# Shaping a minibinder for neural hemoglobin

The target is neural hemoglobin from *Cerebratulus lacteus*.

Target sequence: VNWAAVVDDFYQELFKAHPEYQNKFGFKGVALGSLKGNAAYKTQAGKTVDYINAAIGGSADAAGLASRHKGRNVGSAEFHNAKACLAKACSAHGAPDLGHAIDDILSHL

Starting binder sequence: NIRRRLIRIAERALEITTDLIRYAARALRRARSSGERRRIRRIINILHDINDAIADYLSELQQ

Predicted starting complex, target first:
């Protein structure tokens, strides 16, 4: 599975549905078509891929991720919306559904 | 150009902190006690906060 491609589609879906969420990242104001060339976005996307691989391997720290996001006022509503966007991106790539990984994060919010 | 130099420094710092997070994640998998794992998770969380702050600064520099 090309998780980098899945994550890029995930962020495109997320920011299309919820443009205000982009303001919480170090690439606010960057056009969606320009994200892949942006250094801060590349870092964020890489961290997301790393988390996905850890979740598949059973080593993801859902509590730590939830805690960091709470500190930035990202909570249950945002993760519920993200779950839908991730499911769509996974489906488009024939990738395994990761809903349970998002549910684990939600359990710590 | 000072701004251009600062941009390159911030980009390098993103790479370095991302590498440190990955190294710490490998150390976490090798940890043998809950105390050691807790300490490593704390370090990982701090590194993520630093990485995020660098990304915010980079965004400001490029405006």
């Amino acid at each position: 599975v090309n998780w980098a491609a899945v994550v890029d589609d995930f962020y495109q879906e997320l920011f299309k549905a919820h443009p205000e969420y982009q303001n919480k990242f170090g690439f606010k104001g960057v056009a969606l078509g320009s994200l892949k060339g942006n250094a801060a976005y590349k870092t964020q996307a890489g961290k997301t891929v790393d988390y996905i691989n850890a979740a598949i391997g059973g080593s993801a720290d859902a509590a730590g991720l939830a805690s960091r996001h709470k500190g930035r006022n990202v909570g249950s509503a945002e993760f519920h919306n993200a779950k839908a966007c991730l499911a769509k991106a996974c489906s488009a790539h024939g990738a395994p559904d990761l809903g349970h990984a998002i549910d684990d994060i939600l359990s710590h919010l | 150009n000072i701004r251009r130099r600062l941009i390159r420094i911030a980009e390098r710092a993103l790479e370095i902190t991302t590498d440190l997070i990955r190294y710490a994640a490998r150390a976490l998998r090798r940890a043998r006690s809950s105390g050691e794992r807790r300490r490593i998770r704390r370090i990982i969380n701090i590194l993520h906060d630093i990485n995020d702050a660098i990304a915010d600064y980079l965004s400001e520099l490029q405006q």

Every gain, loss or neutral effect described here, like every structure, is computed rather than measured.

## The binder's C-terminal end and first helix

What does Ser59Gln, near the end of the binder's second helix, do to the starting design?

It is predicted to be tolerated, with essentially no change. Ser59 rests against Gly26 in a target loop, and the longer glutamine also reaches target Lys28, without evident benefit. The starting design remains the template, the best design so far and the basis of the next trial.

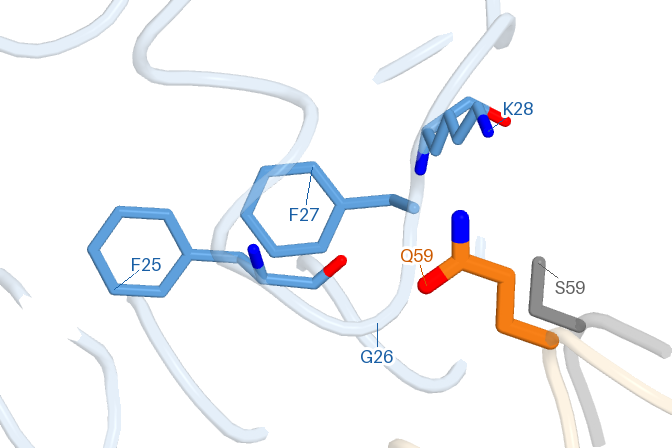
Ser59Gln is shown with the old side chain in gray, the new one in orange, and target Phe25, Gly26, Phe27 and Lys28 in blue. Dashes in these pictures mark polar contacts in a single prediction; the text goes by what most predictions agree on, which may be fewer bonds.

How does Ile21Asn, in the first helix, compare with the template?

This mutation is predicted to be damaging and is dropped. Ile21 only grazes target Lys47, yet with asparagine the binder cannot be placed reliably. So faint a contact explains little; asparagine, being polar and less suited to helices, may instead unsettle the binder's own structure.

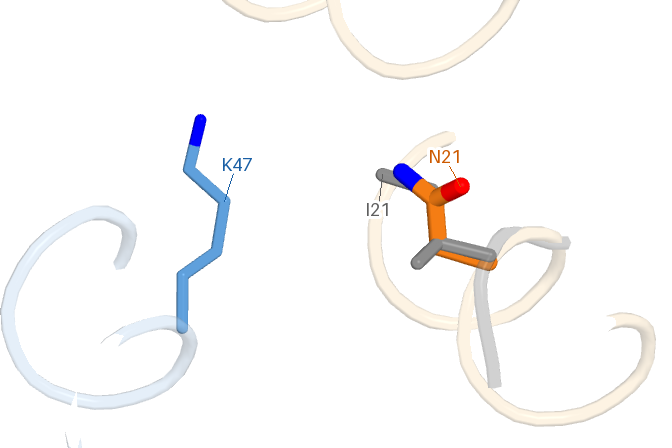
Ile21Asn is shown with target Lys47.

What follows from Gln63Val, at the binder's C-terminus?

The predicted effect is damaging, so Gln63 stays. Either side chain merely brushes target Lys28, and the variant gains a contact between binder Leu58 and target Ala40. These contacts do not explain the decline.

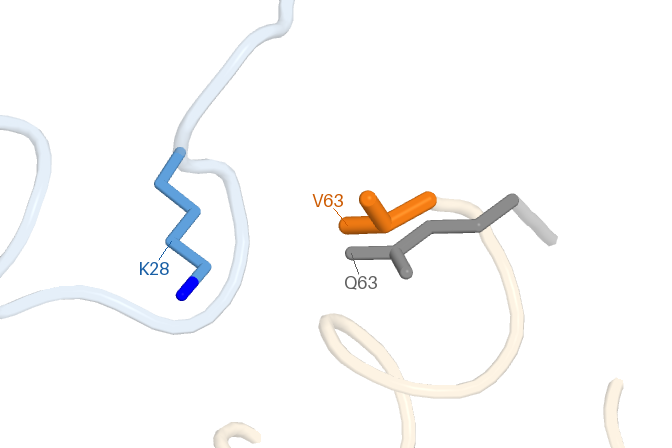
Gln63Val is shown with target Lys28.

## Around target Lys47 and Asp50

How does the binder respond to Glu15Asp/His48Glu/Asn51Asp, which alters both helices?

The combination is predicted to be severely damaging and is discarded. In the template, Glu15 has no stable partner, His48 lies against target Lys47 and Arg68, and Asn51 both touches and hydrogen-bonds to Lys47. The variant has no dependable binding geometry. Acidic side chains might seem natural partners for lysine and arginine, but opposite charges do not guarantee a fit. This trial cannot say which mutation is responsible.

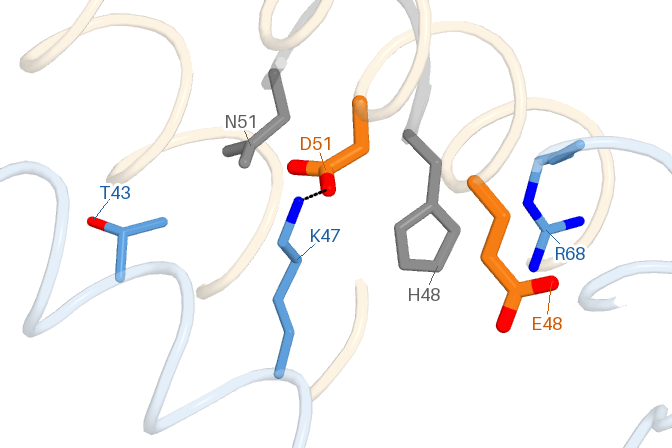
Asn51Asp and His48Glu are shown with target Thr43, Lys47 and Arg68.

What about Asn51Ser alone, in the second helix?

It is also predicted to be severely damaging, and Asn51 is retained. The binder's position on the target becomes uncertain. Serine can form hydrogen bonds, but its short hydroxyl side chain probably cannot reproduce the way asparagine's amide meets target Lys47.

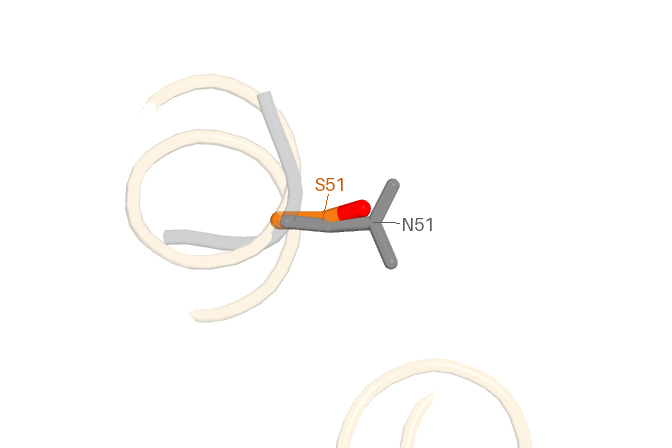
Asn51Ser is shown with the earlier binder superimposed on the new pose.

What is the effect of Arg22Leu, in the first helix?

The mutation is predicted to be highly damaging, so the template stands. Arg22 forms a salt bridge with target Asp50, whereas the leucine variant has no trustworthy placement. Leucine offers a carboxylate neither charge nor hydrogen bonds, which suggests that the salt bridge helps anchor this helix.

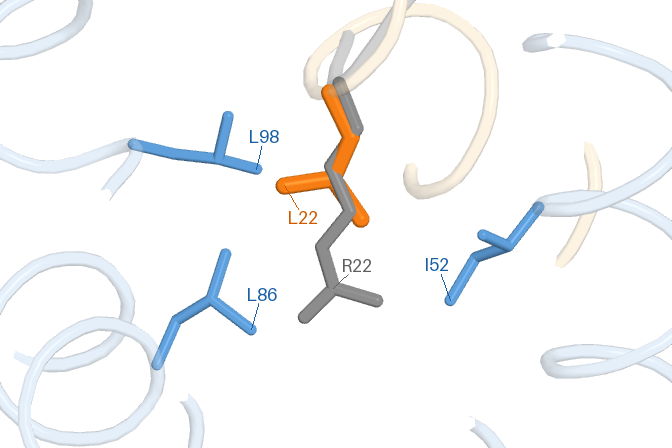
Arg22Leu is shown with target Ile52, Leu86 and Leu98, with the earlier binder overlaid on the new pose.

## The stretch from target Asp50 to Asp61

How does Arg41Lys, in the second helix, fare?

It is predicted to be advantageous and enters the template. Arginine only skims target Asp61, while lysine settles against it. Both are positive, so the benefit plausibly comes from shape: lysine's smaller tip may fit more easily beside this acidic loop residue.

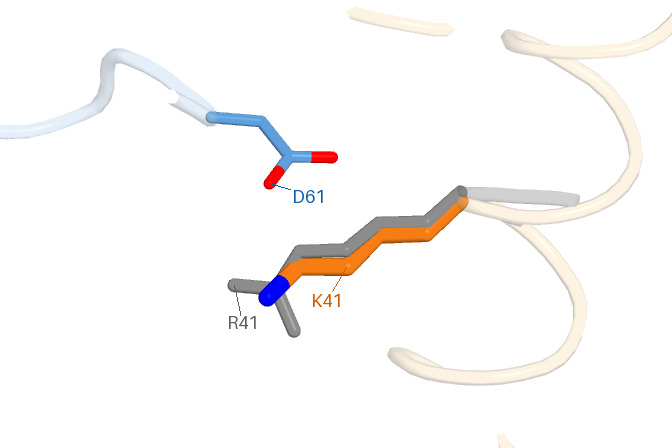
Arg41Lys is shown with target Asp61.

What happens with Ala25Leu/Arg29Ala in the first helix, together with Ile50Arg in the second?

The set is predicted to be advantageous, and all three mutations are carried forward. Ala25 has no consistent target contact, but leucine extends to target Asp50, the partner of binder Arg22. Position 29 stays in marginal contact with target Ser59, and binder position 50 has no steady partner before or after. Leucine's added packing is an attractive explanation, although this trial does not isolate it.

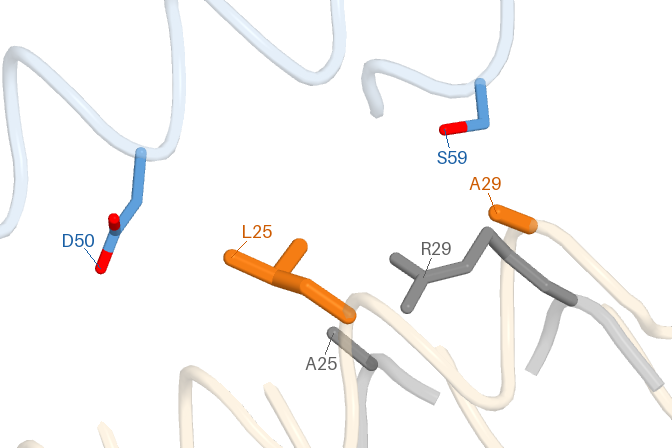
Ala25Leu and Arg29Ala are shown with target Asp50 and Ser59.

Where does Ile21Glu/Leu25Lys/Lys41Asn leave the design?

This combination is predicted to be severely damaging and is set aside. The template's Ile21 brushes target Lys47, its Leu25 meets Asp50 and its Lys41 meets Asp61; the variant finds no convincing bound arrangement. Hydrophobic side chains become charged while the positive charge beside Asp61 disappears, and any of these changes could contribute.

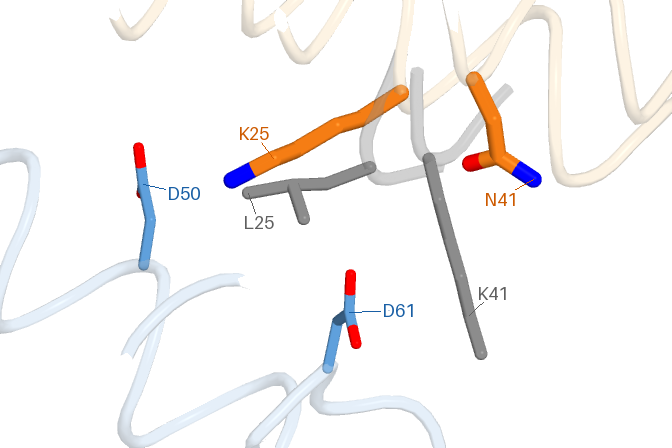
Leu25Lys and Lys41Asn are shown with target Asp50 and Asp61.

## The target's Gly26 loop and Asp50 region

What comes of Ile9Arg/Ile43Arg/Ser59Gln, spread over both helices?

Together they are predicted to be advantageous, and they join the template. Positions 9 and 43 make no lasting target contact as either isoleucine or arginine. Where Ser59 meets only target Gly26, Gln59 lies along Gly26, Phe27 and Lys28 and hydrogen-bonds to the Lys28 backbone. The salt bridge from binder Asp56 to target Arg72 is lost in this model. Since Ser59Gln alone is neutral in the starting design, the gain may depend on the arginines, perhaps acting through the binder's own surface, or on mutations adopted in between.

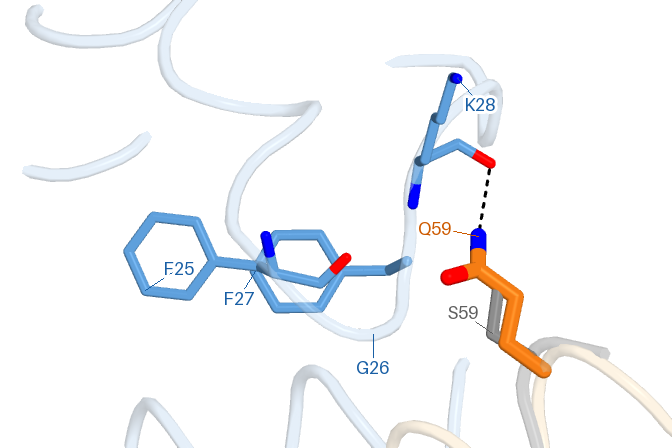
Ser59Gln is shown with target Phe25, Gly26, Phe27 and Lys28.

What does Ala29Arg, which restores a starting residue in the first helix, do?

The reversal is predicted to be damaging, so Ala29 remains. Both residues scarcely reach target Ser59, but with arginine, binder Leu25 loses its contact with target Asp50. Position 29 is about a helical turn from Leu25, so a small side chain may help indirectly by leaving the leucine room to settle.

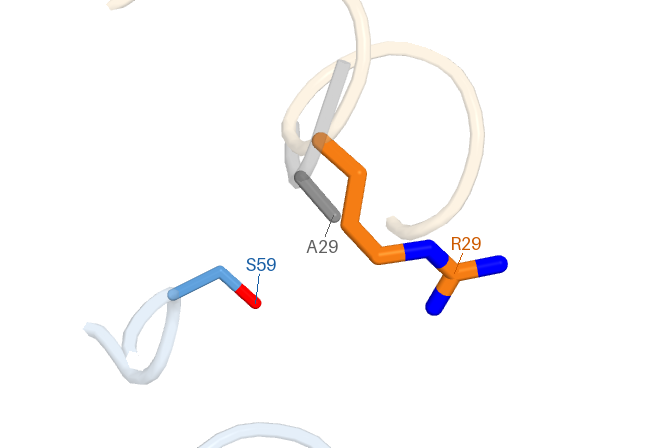
Ala29Arg is shown with target Ser59.

How does Gln59Asn, which shortens the side chain by one carbon, compare?

It is predicted to be highly damaging and is not kept. Asparagine hydrogen-bonds to the backbone of target Asn23, Phe25 and Lys28 and still touches Lys28, but gives up glutamine's packing against Gly26 and Phe27. Elsewhere, binder Leu14 gains contact with target Ala40 and Thr43, and binder Glu15 with Thr43. Meanwhile, binder Arg22, Lys41 and His48 lose their packing against target Asp50, Asp61 and Lys47, respectively. The shorter amide may satisfy its hydrogen bonds by shifting the whole binder, at the expense of distant contacts.

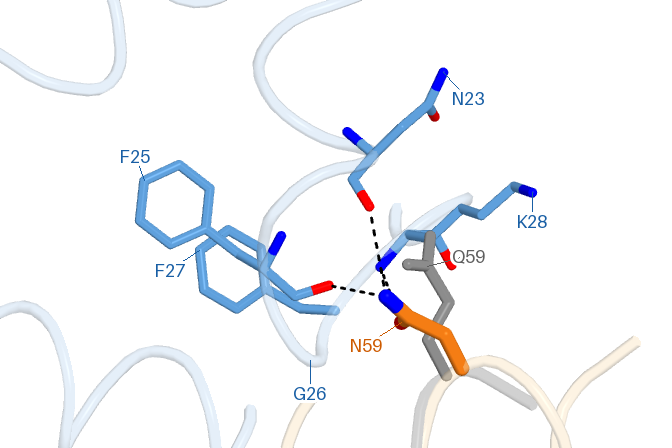
Gln59Asn is shown with target Asn23 and Phe25 through Lys28, with the earlier binder superimposed on the new pose.

What results from Leu25Tyr, which puts an aromatic ring on the first helix?

The prediction is mildly damaging, and Leu25 stays. Tyrosine keeps the contact with target Asp50 and extends to target Tyr51 and Ala54. Binder Ile21 also comes to rest on target Lys47, but binder Glu11 parts from target Ala39. The bulky ring may nudge the helix, so that a broader local contact yields no overall gain.

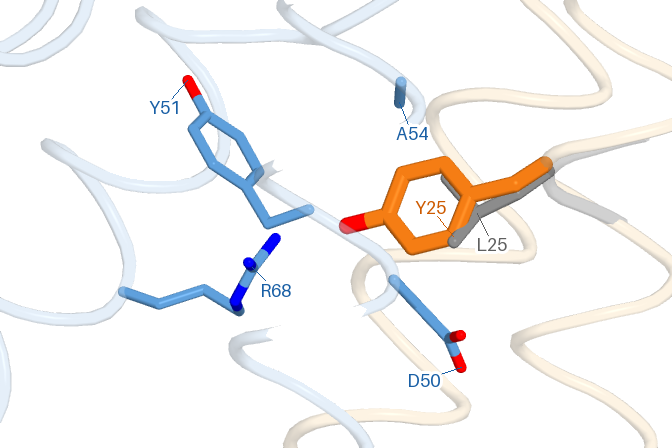
Leu25Tyr is shown with target Asp50, Tyr51, Ala54 and Arg68.

How does Asn1Ser/Leu25Glu/Gln59His, involving the N-terminus and both helices, turn out?

It is predicted to be severely damaging, leaving the template unchanged. Position 1 has no steady target partner either way. Glu25 loses leucine's contact with target Asp50, possibly through charge repulsion. His59 still meets target Gly26 and Lys28 but lacks the Phe27 contact and the backbone hydrogen bond. Binder Asp49 gains a salt bridge to target Arg72, while binder Arg22, Lys41 and Asn51 lose packing against target Asp50, Asp61 and Lys47, respectively. The individual mutations' effects cannot be separated.

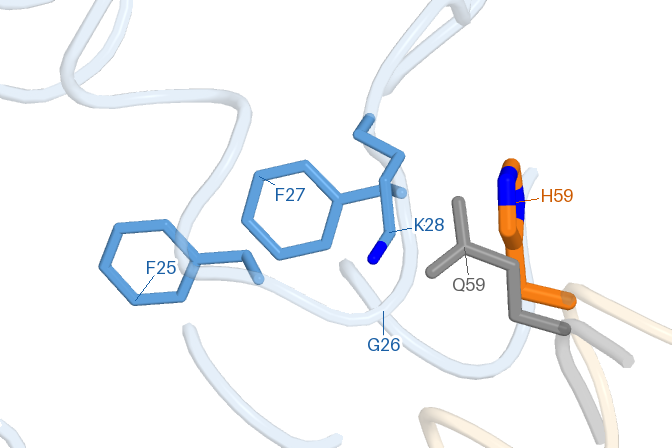
Gln59His is shown with target Phe25, Gly26, Phe27 and Lys28.

## From target Ala39 to Lys47

What does the charge reversal Glu11Lys, in the first helix, do?

It is predicted to be advantageous and becomes part of the template. Glutamate and lysine both lie against target Ala39, so the contacts leave the gain unexplained. Lysine's longer hydrocarbon stem may suit alanine's methyl group, or its charge may suit the wider surroundings.

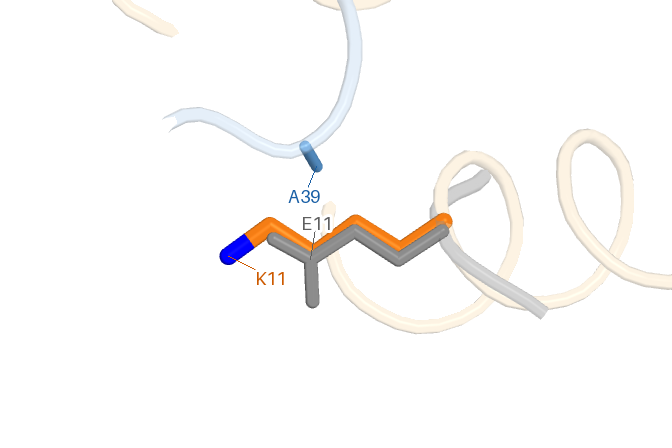
Glu11Lys is shown with target Ala39.

How does Asn51Tyr, in the second helix, affect the design?

This mutation is predicted to be severely damaging and is rejected. Asparagine's close, hydrogen-bonded fit to target Lys47 gives way to an uncertain placement of the binder. With the smaller serine and the larger tyrosine both faring badly, the site appears to need asparagine's particular size and bonding geometry.

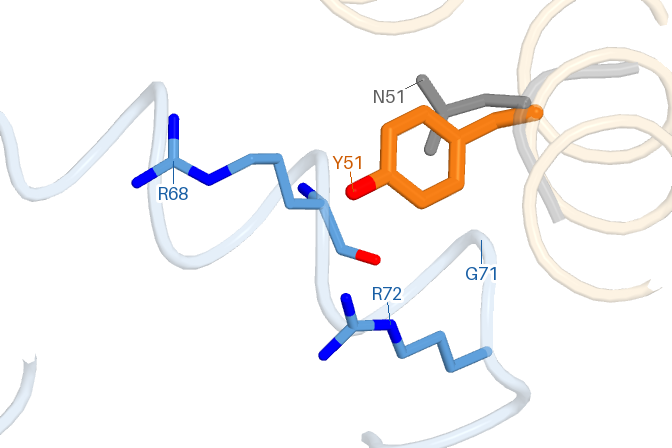
Asn51Tyr is shown with target Arg68, Gly71 and Arg72, with the earlier binder overlaid on the new pose.

## The interface as a whole

The best design carries Ile9Arg/Glu11Lys/Ala25Leu/Arg29Ala/Arg41Lys/Ile43Arg/Ile50Arg/Ser59Gln. It is predicted to be far better than the starting design, and its interface is modelled with confidence.

Final binder sequence: NIRRRLIRRAKRALEITTDLIRYALRALARARSSGERRRIKRRINILHDRNDAIADYLQELQQ

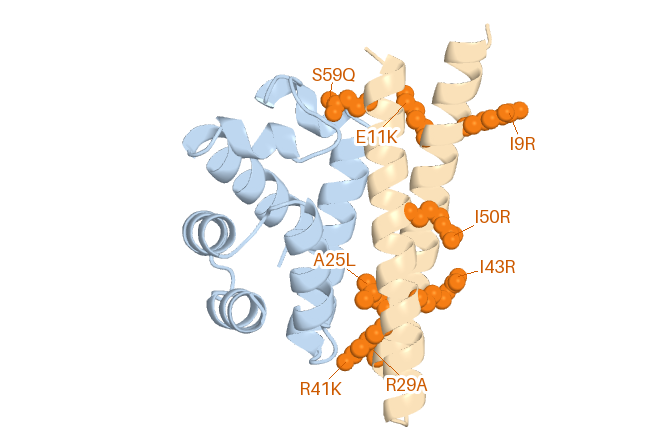
The final complex is shown with the target in pale blue, the binder in pale orange and the side chains that differ from the start as orange spheres.

The predictions favor a binder that meets this target's charged residues with closely fitted polar side chains. Binder Asn51 hydrogen-bonds to target Lys47, and binder Arg22 forms a salt bridge with target Asp50; each replacement tried at these positions is very costly. In the final model, binder His48 lies against target Lys47 and Arg68 and, like binder Asn45, hydrogen-bonds to Arg68. Binder Asp52 and Asp56 form salt bridges with target Lys47 and Arg72, respectively, although neither is tested by mutation.

Around this center, the predictions favor lysine at binder positions 11 and 41, beside target Ala39 and Asp61. They also favor a medium-sized hydrophobic residue, leucine, at binder position 25, with a small alanine at 29. Glutamine at 59 suits the target's Gly26 loop in the final design, though it brings no gain alone at the start.

The changes to avoid are resizing binder Asn51, removing the charge of Arg22, shortening Gln59 to asparagine and making Ile21 polar. Charged residues at binder position 25 also look unfavorable, but that evidence comes only from combined mutations.